# Nanobody design against a Flavobacteriaceae DUF6908 protein

The target is a DUF6908 domain-containing protein from Flavobacteriaceae, and the sequence used may be one domain of it. The site consists mostly of strands, with adjoining loops and a short stretch of helix.

Target sequence: MKILNKTATNIFLRLVALAKENNGYVKLDNKKGVMPLIVEKVEQIEDYEIYSLAHYGTQNGDLMADPEMCFLLAQNDKDTIVMPYSFRNDYMGIDQIDLFIENGKIKGIRHKAVTKNVAFANTWLKNIQNQQLI

Starting nanobody: EVQLVESGGGLVQAGGSLRLSCAASGSISNFLLMRWYRQAPGKQRELVASITKKGSIKYVDSVKGRFTISRDNAENTLYLQMNSLKPEDTAVYYCWDIRDGAGLDDYWGQGTQVTVSS

Predicted starting complex, target first:
């Protein structure tokens, strides 16, 4: 499945709303002992808004994504669709982008990798909700 | 505390170039990640480009091939070279950073206006 489940979509939309209230960039740091979350509007591609979610750490003076994911958000009158399309973890040496964009248009998608990203994001968003009390 | 001040904005015709500077009031050697953001009228702030302390660079697709980010630790300055400017690049451009030893707190400049006329 290429899109988030209903529970994860609702959590993601709450995060997007917080970013919008903060001009497209917000840092959530609501619970002691958990990683802060950065939520940001990256850009607009066709009718899709692009948001990223990231946890960061540090290693030897370097900022380390742990992880960072980008998401396509599409909304119409009937549906909201959220598709994760990238995964970066600097501790693991992973930097995958599953969406091919040329001249501001989506030209292709790596479907097999997107399915794995969806499974991770569904779990991660549930964890974020508990960690950031949203 | 080290402060960020953007400059180099202005009015330019489509197809033209501008170089933005973000001058720090002190050393940027502990800046883990620096970025340029932009905010067009009536829109959210959006990412433009990022550069890490090690020099790893990322751009959003809308500026790839046209914009170049760089940092100069000796001059304590972040740059954005903007070529082949389009009217849709019209925005206030903001400098931003995260610093080592600051609990991943982010810091913002006040912005510089770029206006691209057709």
């Amino acid at each position: 499945m290429k899109i988030l489940n209903k529970t994860a979509t609702n959590i993601f939309l709450r995060l997007v709303a917080l970013a919008k209230e903060n001009n497209g960039y917000v840092k959530l740091d609501n619970k002691k002992g958990v990683m802060p979350l950065i939520v940001e509007k990256v850009e607009q591609i066709e009718d899709y808004e692009i948001y990223s979610l990231a946890h960061y750490g540090t290693q030897n003076g370097d900022l380390m994504a742990d992880p960072e994911m980008c998401f396509l958000l599409a909304q119409n009158d009937k549906d909201t669709i959220v598709m994760p399309y990238s995964f970066r973890n600097d501790y693991m040496g992973i930097d995958q982008i599953d969406l091919f964009i040329e001249n501001g248009k989506i030209k292709g998608i790596r479907h097999k990798a997107v399915t794995k990203n969806v499974a991770f994001a569904n779990t991660w968003l549930k964890n974020i909700q508990n960690q950031q009390l949203i | 505390e080290v402060q960020l001040v953007e400059s180099g904005g202005g009015l330019v015709q489509a197809g033209g170039s501008l170089r933005l500077s973000c001058a720090a009031s002190g050393s940027i050697s502990n800046f883990l990640l620096m970025r340029w953001y932009r905010q067009a009228p009536g829109k959210q702030r959006e990412l433009v480009a990022s550069i890490t302390k090690k020099g790893s660079i990322k751009y959003v697709d809308s500026v790839k091939g046209r914009f170049t980010i760089s940092r100069d630790n000796a001059e304590n300055t972040l740059y954005l070279q903007m070529n082949s400017l389009k009217p849709e690049d019209t925005a206030v451009y903001y400098c931003w950073d995260i610093r080592d030893g600051a609990g991943l707190d982010d810091y913002w400049g006040q912005g510089t206006q770029v206006t691209v006329s057709s």

All structures here are computed, and every statement about binding rests on a prediction, not a measurement. Numbering runs sequentially along each chain and follows no antibody scheme.

The starting nanobody leans heavily on its framework, which meets target Tyr25 and the strand from Glu40 to Glu43. CDR1 and CDR2 cover target Gly61 to Leu63, while CDR3 reaches target Tyr25, Lys27 and Tyr56.

## The CDRs around target Leu63 and Lys27

The first variant changes binder lysine 54 to glycine and isoleucine 98 to leucine. Lys54 forms a salt bridge with target Asp62, and Ile98 grazes target Ile38 and Leu63. The variant is expected to be a weaker binder than the start. It has no reliable modelled pose, though losing the charge pair is a plausible cost.

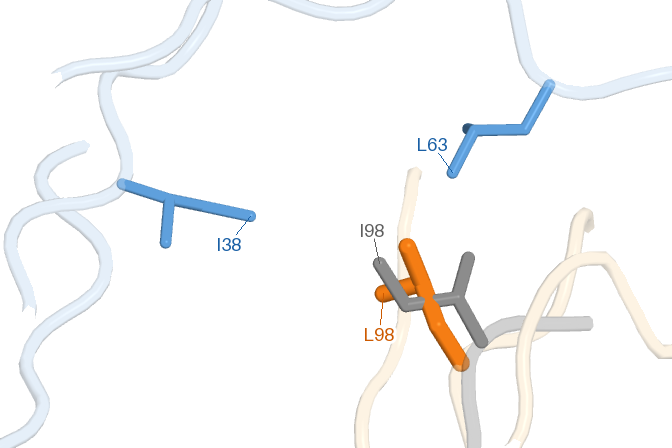
Isoleucine 98 to leucine near target Ile38 and Leu63, with the old side chain gray, the new one orange and target residues blue. In every panel, a dashed line is a polar contact in that particular model; the text counts only contacts that most of the models share.

The next variant pairs lysine 53 to glycine with leucine 104 to alanine. Lys53 only brushes target Gly61, whereas Leu104 rests against target Tyr56 and Leu63 and makes a backbone hydrogen bond to target Lys27. The pair is computed to be strongly unfavorable. No dependable pose emerges; alanine may leave the hydrophobic patch uncovered, or glycine may loosen CDR2.

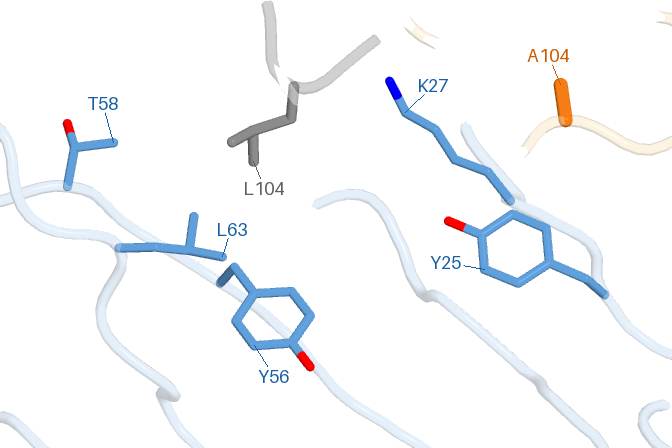
Leucine 104 to alanine, overlaid on the earlier pose near target Lys27, Tyr56 and Leu63.

Isoleucine 28 to asparagine comes with aspartate 105 to glutamate. Ile28 has no steady target contact, and Asp105 forms a salt bridge with target Lys27. A weaker binder is expected. The complex is uncertain, and since the charge is preserved, the contacts offer no clear explanation.

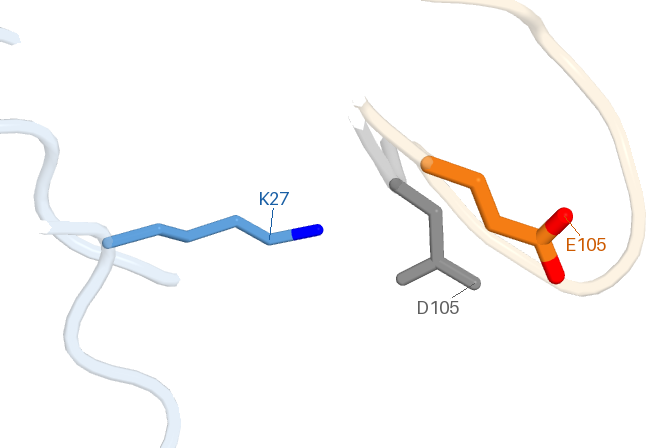
Aspartate 105 to glutamate beside target Lys27.

Another variant changes asparagine 30 to serine and leucine 33 to alanine. Asn30 makes no consistent contact, while Leu33 lies against target Leu63. This is expected to be a much weaker binder. Without a trustworthy pose, neither mutation can be singled out.

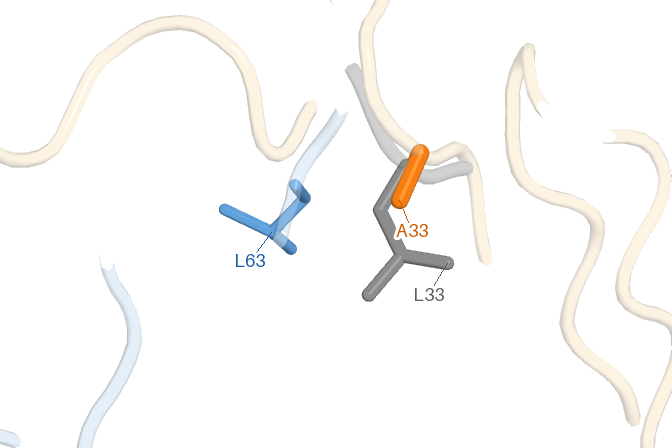
Leucine 33 to alanine, overlaid on the earlier pose beside target Leu63.

Leucine 32 to glutamate is combined with lysine 54 to arginine. Leu32 covers target Gly61, Asp62 and Leu63, and Lys54 pairs with that same aspartate. The combination is computed to be highly unfavorable. Its placement is unresolved, but glutamate would put a negative charge near target Asp62, which probably repels it.

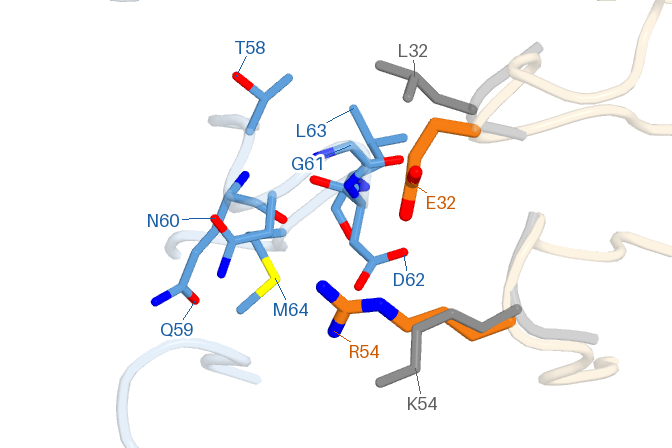
Leucine 32 to glutamate and lysine 54 to arginine, overlaid on the earlier pose along target Thr58 to Met64.

Still on the starting design, leucine 33 to alanine is now paired with aspartate 105 to glutamate. The old residues contact target Leu63 and Lys27, respectively. This variant is expected to be a much stronger binder, and both mutations carry forward in the best design so far.

Ala33 and Glu105 make only glancing contact with those partners. New hydrogen bonds appear elsewhere: binder Arg45 to the backbone of target Asn23, binder Leu47 to target Lys41 through both backbones, and binder Trp96 to target Tyr25. Lighter CDR contacts may let the framework settle more closely. Each mutation also occurs in an earlier unfavorable variant, so they may depend on each other, or their earlier companions may be responsible for those losses.

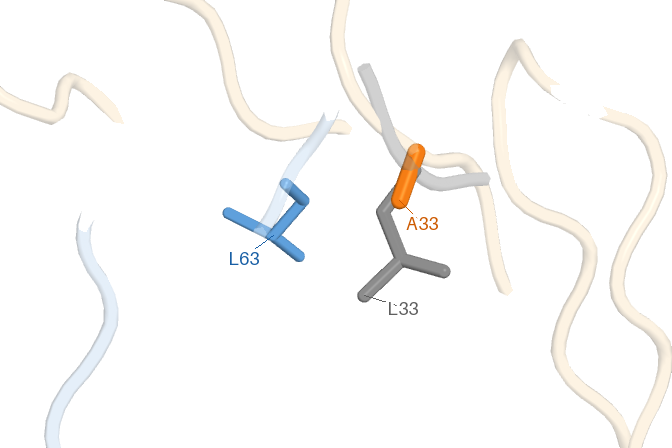
Leucine 33 to alanine beside target Leu63.

## Target Glu40 and the Gly61 loop

On this new background, a variant changes phenylalanine 31 to leucine and arginine 35 to isoleucine. Phe31 skims target Gly61, while Arg35 makes a salt bridge with target Glu40 and a hydrogen bond to target Tyr56. The result is computed to be far less favorable than the best design so far. The pose is uncertain, but isoleucine can supply neither polar interaction, a likely cost.

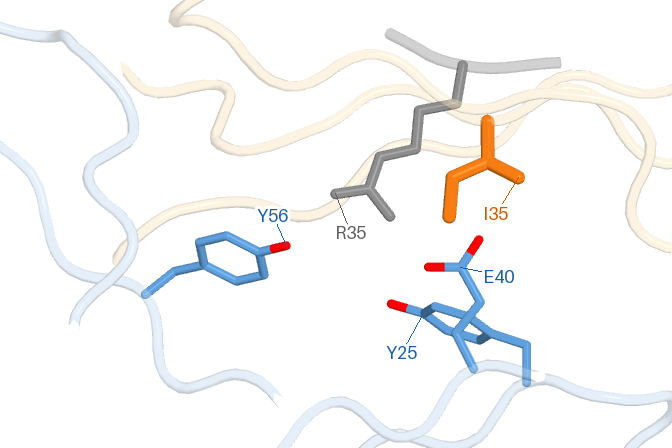
Arginine 35 to isoleucine near target Tyr25, Glu40 and Tyr56.

Next, leucine 32 to tyrosine accompanies aspartate 100 to leucine. Leu32 now nestles against target Thr58 as well as Gly61 to Leu63, and Asp100 also touches that threonine. A much weaker binder is expected. No clear arrangement is predicted; the ring may be too bulky here, although replacing Asp100 could also matter.

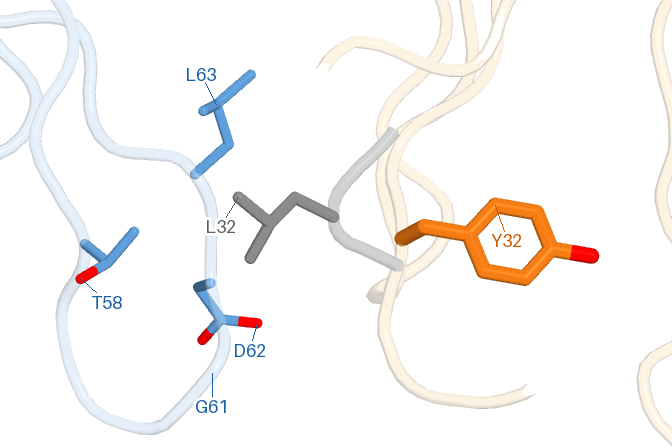
Leucine 32 to tyrosine, overlaid on the earlier pose near target Thr58 and Gly61 to Leu63.

Leucine 32 to phenylalanine and leucine 104 to phenylalanine alter the same loop contact together with the residue touching target Tyr56 and Lys27. They are computed to be strongly unfavorable. The binder cannot be placed with confidence, perhaps because one or both spaces suit a branched side chain better than a rigid ring.

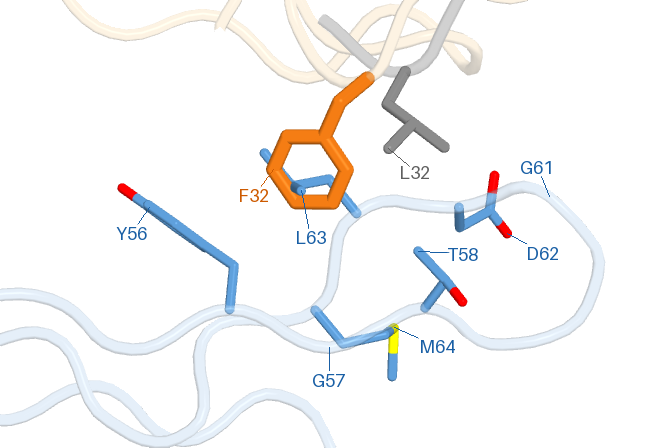
Leucine 32 to phenylalanine, overlaid on the earlier pose near target Tyr56, Thr58 and Gly61 to Met64.

Phenylalanine 31 to leucine returns, this time with lysine 53 to arginine. Both old residues lie just within reach of target Gly61. The variant is expected to be a far weaker binder. It lacks a reliable pose, and such slight contacts do not explain the loss.

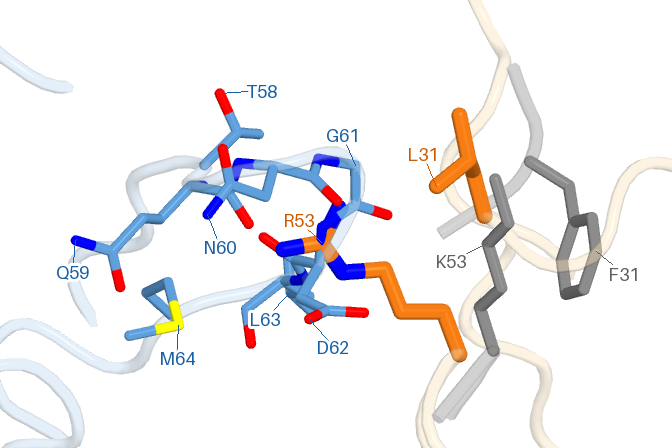
Lysine 53 to arginine and phenylalanine 31 to leucine, overlaid on the earlier pose along target Thr58 to Met64.

Leucine 32 to glutamine is tried with aspartate 106 to methionine. Leu32 sits against the target loop, while Asp106 lies against target Tyr25 and Lys27, with a hydrogen bond to the first and a salt bridge to the second. The computed effect is strongly unfavorable. No settled pose results; glutamine may pack poorly, and methionine cannot replace the acid's polar interactions.

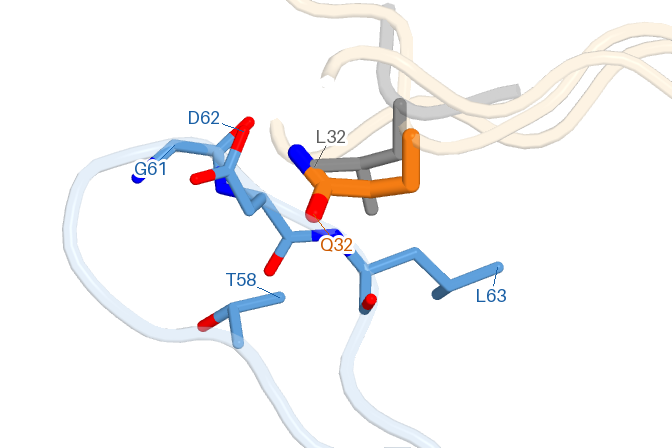
Leucine 32 to glutamine, overlaid on the earlier pose near target Thr58 and Gly61 to Leu63.

## CDR3 against target Tyr25 and Tyr56

Tryptophan 96 to phenylalanine is paired with isoleucine 98 to leucine. Trp96 lies against target Tyr25 and hydrogen-bonds to it, and Ile98 rests on target Leu63. This is expected to be a much weaker binder. Both replacements keep their packing partners, but phenylalanine lacks the indole NH, and the hydrogen bond disappears. Binder Tyr37 also loses packing against target Tyr25 and Glu40, as does binder Leu32 against target Gly61, suggesting a wider disturbance.

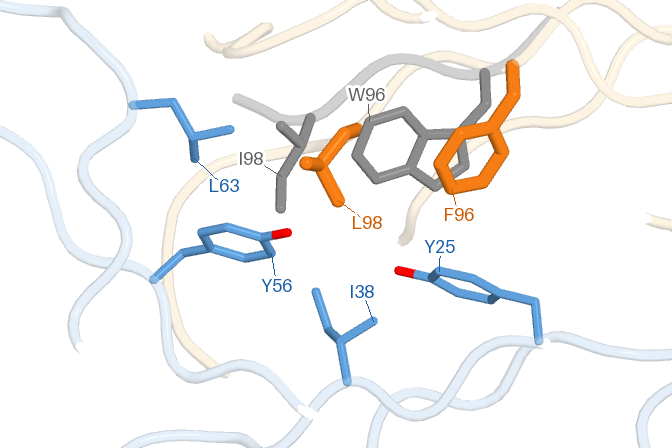
Tryptophan 96 to phenylalanine and isoleucine 98 to leucine among target Tyr25, Ile38, Tyr56 and Leu63.

The next mutations are lysine 53 to asparagine and leucine 104 to isoleucine. Lys53 grazes target Gly61, and Leu104 contacts target Tyr56 and Lys27. Together they are computed to be highly unfavorable. Asn53 gains a hydrogen bond to the target Gly61 backbone, while Ile104 keeps its backbone bond to target Lys27 but leaves Tyr56. Binder Leu32, Leu47 and Lys58 lose interactions with target Gly61, Lys41 and Glu68, respectively. These losses probably outweigh the new bond.

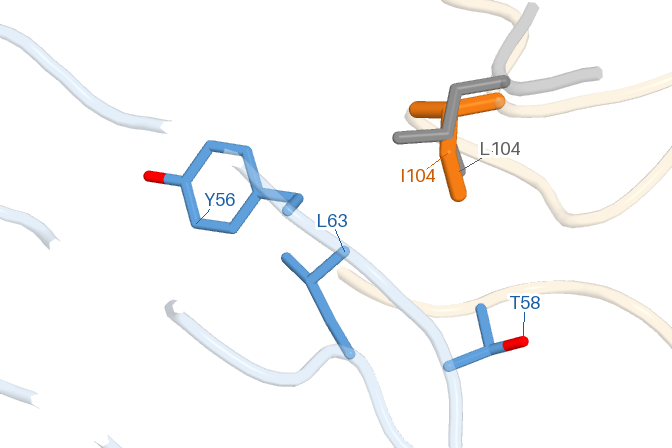
Leucine 104 to isoleucine near target Tyr56, Thr58 and Leu63.

Asparagine 30 to aspartate comes with aspartate 106 to glutamate. Asn30 has no steady partner, whereas Asp106 engages target Tyr25 and Lys27. A weaker binder is expected. Glu106 retains the packing and salt bridge but loses the hydrogen bond to target Tyr25, possibly because it is too long. Binder Leu104 gains contact with target Leu63, but binder Arg45 loses hydrogen bonds to the backbone of target Asn22 and Asn23.

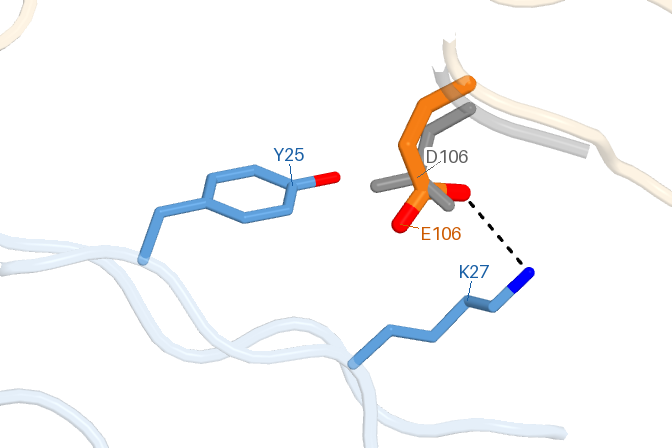
Aspartate 106 to glutamate beside target Tyr25 and Lys27.

## The rim of the interface

Serine 56 to glutamine is combined with glutamate 105 to aspartate, a return to the starting residue. Ser56 lightly touches target Arg88, as Glu105 does target Lys27. The variant is computed to be strongly unfavorable. Its pose is undetermined. The result fits the idea that binder Ala33 needs Glu105, but crowding by glutamine could also explain it.

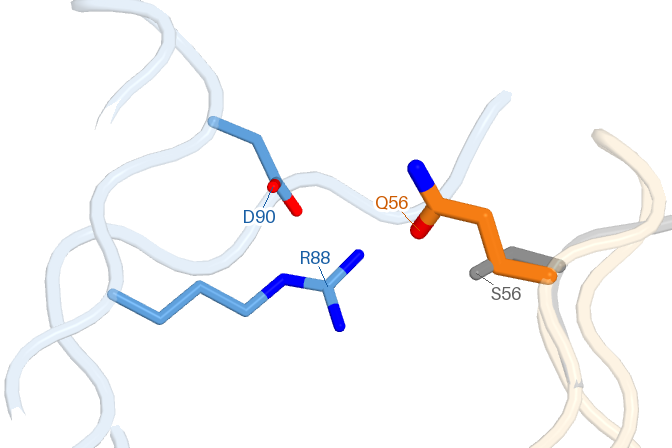
Serine 56 to glutamine, overlaid on the earlier pose near target Arg88 and Asp90.

Isoleucine 28 to asparagine is now paired with phenylalanine 31 to isoleucine. Ile28 makes no lasting contact, and Phe31 only brushes target Gly61. This variant is expected to be a stronger binder, and both mutations are kept. Neither new residue steadily touches the target, but binder Ala33 now rests against target Leu63, suggesting an indirect effect through the shape of CDR1.

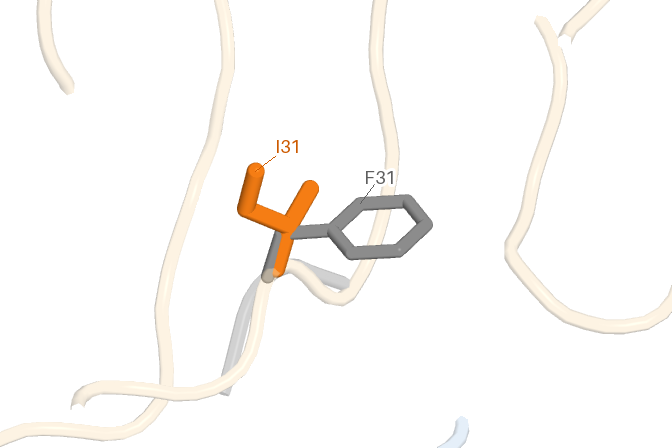
Phenylalanine 31 to isoleucine, with no target residue close enough to draw.

## The interface as a whole

That variant is the best overall and is expected to be a much stronger binder than the start. It carries isoleucine 28 to asparagine, phenylalanine 31 to isoleucine, leucine 33 to alanine and aspartate 105 to glutamate.

Final nanobody: EVQLVESGGGLVQAGGSLRLSCAASGSNSNILAMRWYRQAPGKQRELVASITKKGSIKYVDSVKGRFTISRDNAENTLYLQMNSLKPEDTAVYYCWDIRDGAGLEDYWGQGTQVTVSS

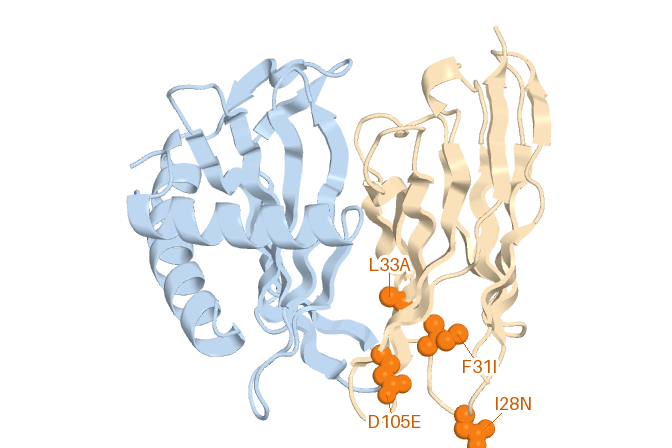
The final complex, with the target pale blue, the binder pale orange and side chains that differ from the start as orange spheres.

The predictions favor a framework seated closely on the target. Binder Arg45, Leu47, Asp61 and Ser62 make backbone hydrogen bonds along target Asn23 and Lys41 to Glu43. Binder Arg35, Glu46, Lys54 and Lys58 supply opposite charges to target Glu40, Lys41, Asp62 and Glu68, respectively. Of these binder positions, only 35 and 54 are varied here.

In the binder's CDRs, the predictions favor leucine at 32 against the target's Gly61 loop and at 104 against its Tyr56. They also favor tryptophan at 96 and a short acid at 106, both hydrogen-bonding to target Tyr25. Ala33 with Glu105, and Asn28 with Ile31, are best kept as pairs.

The predictions argue against aromatic or polar replacements at 32, removing the salt bridges at 35, 54 or 106, and even conservative substitutions at 96, 104 and 106. Because every variant changes two residues, each single-position preference remains an inference.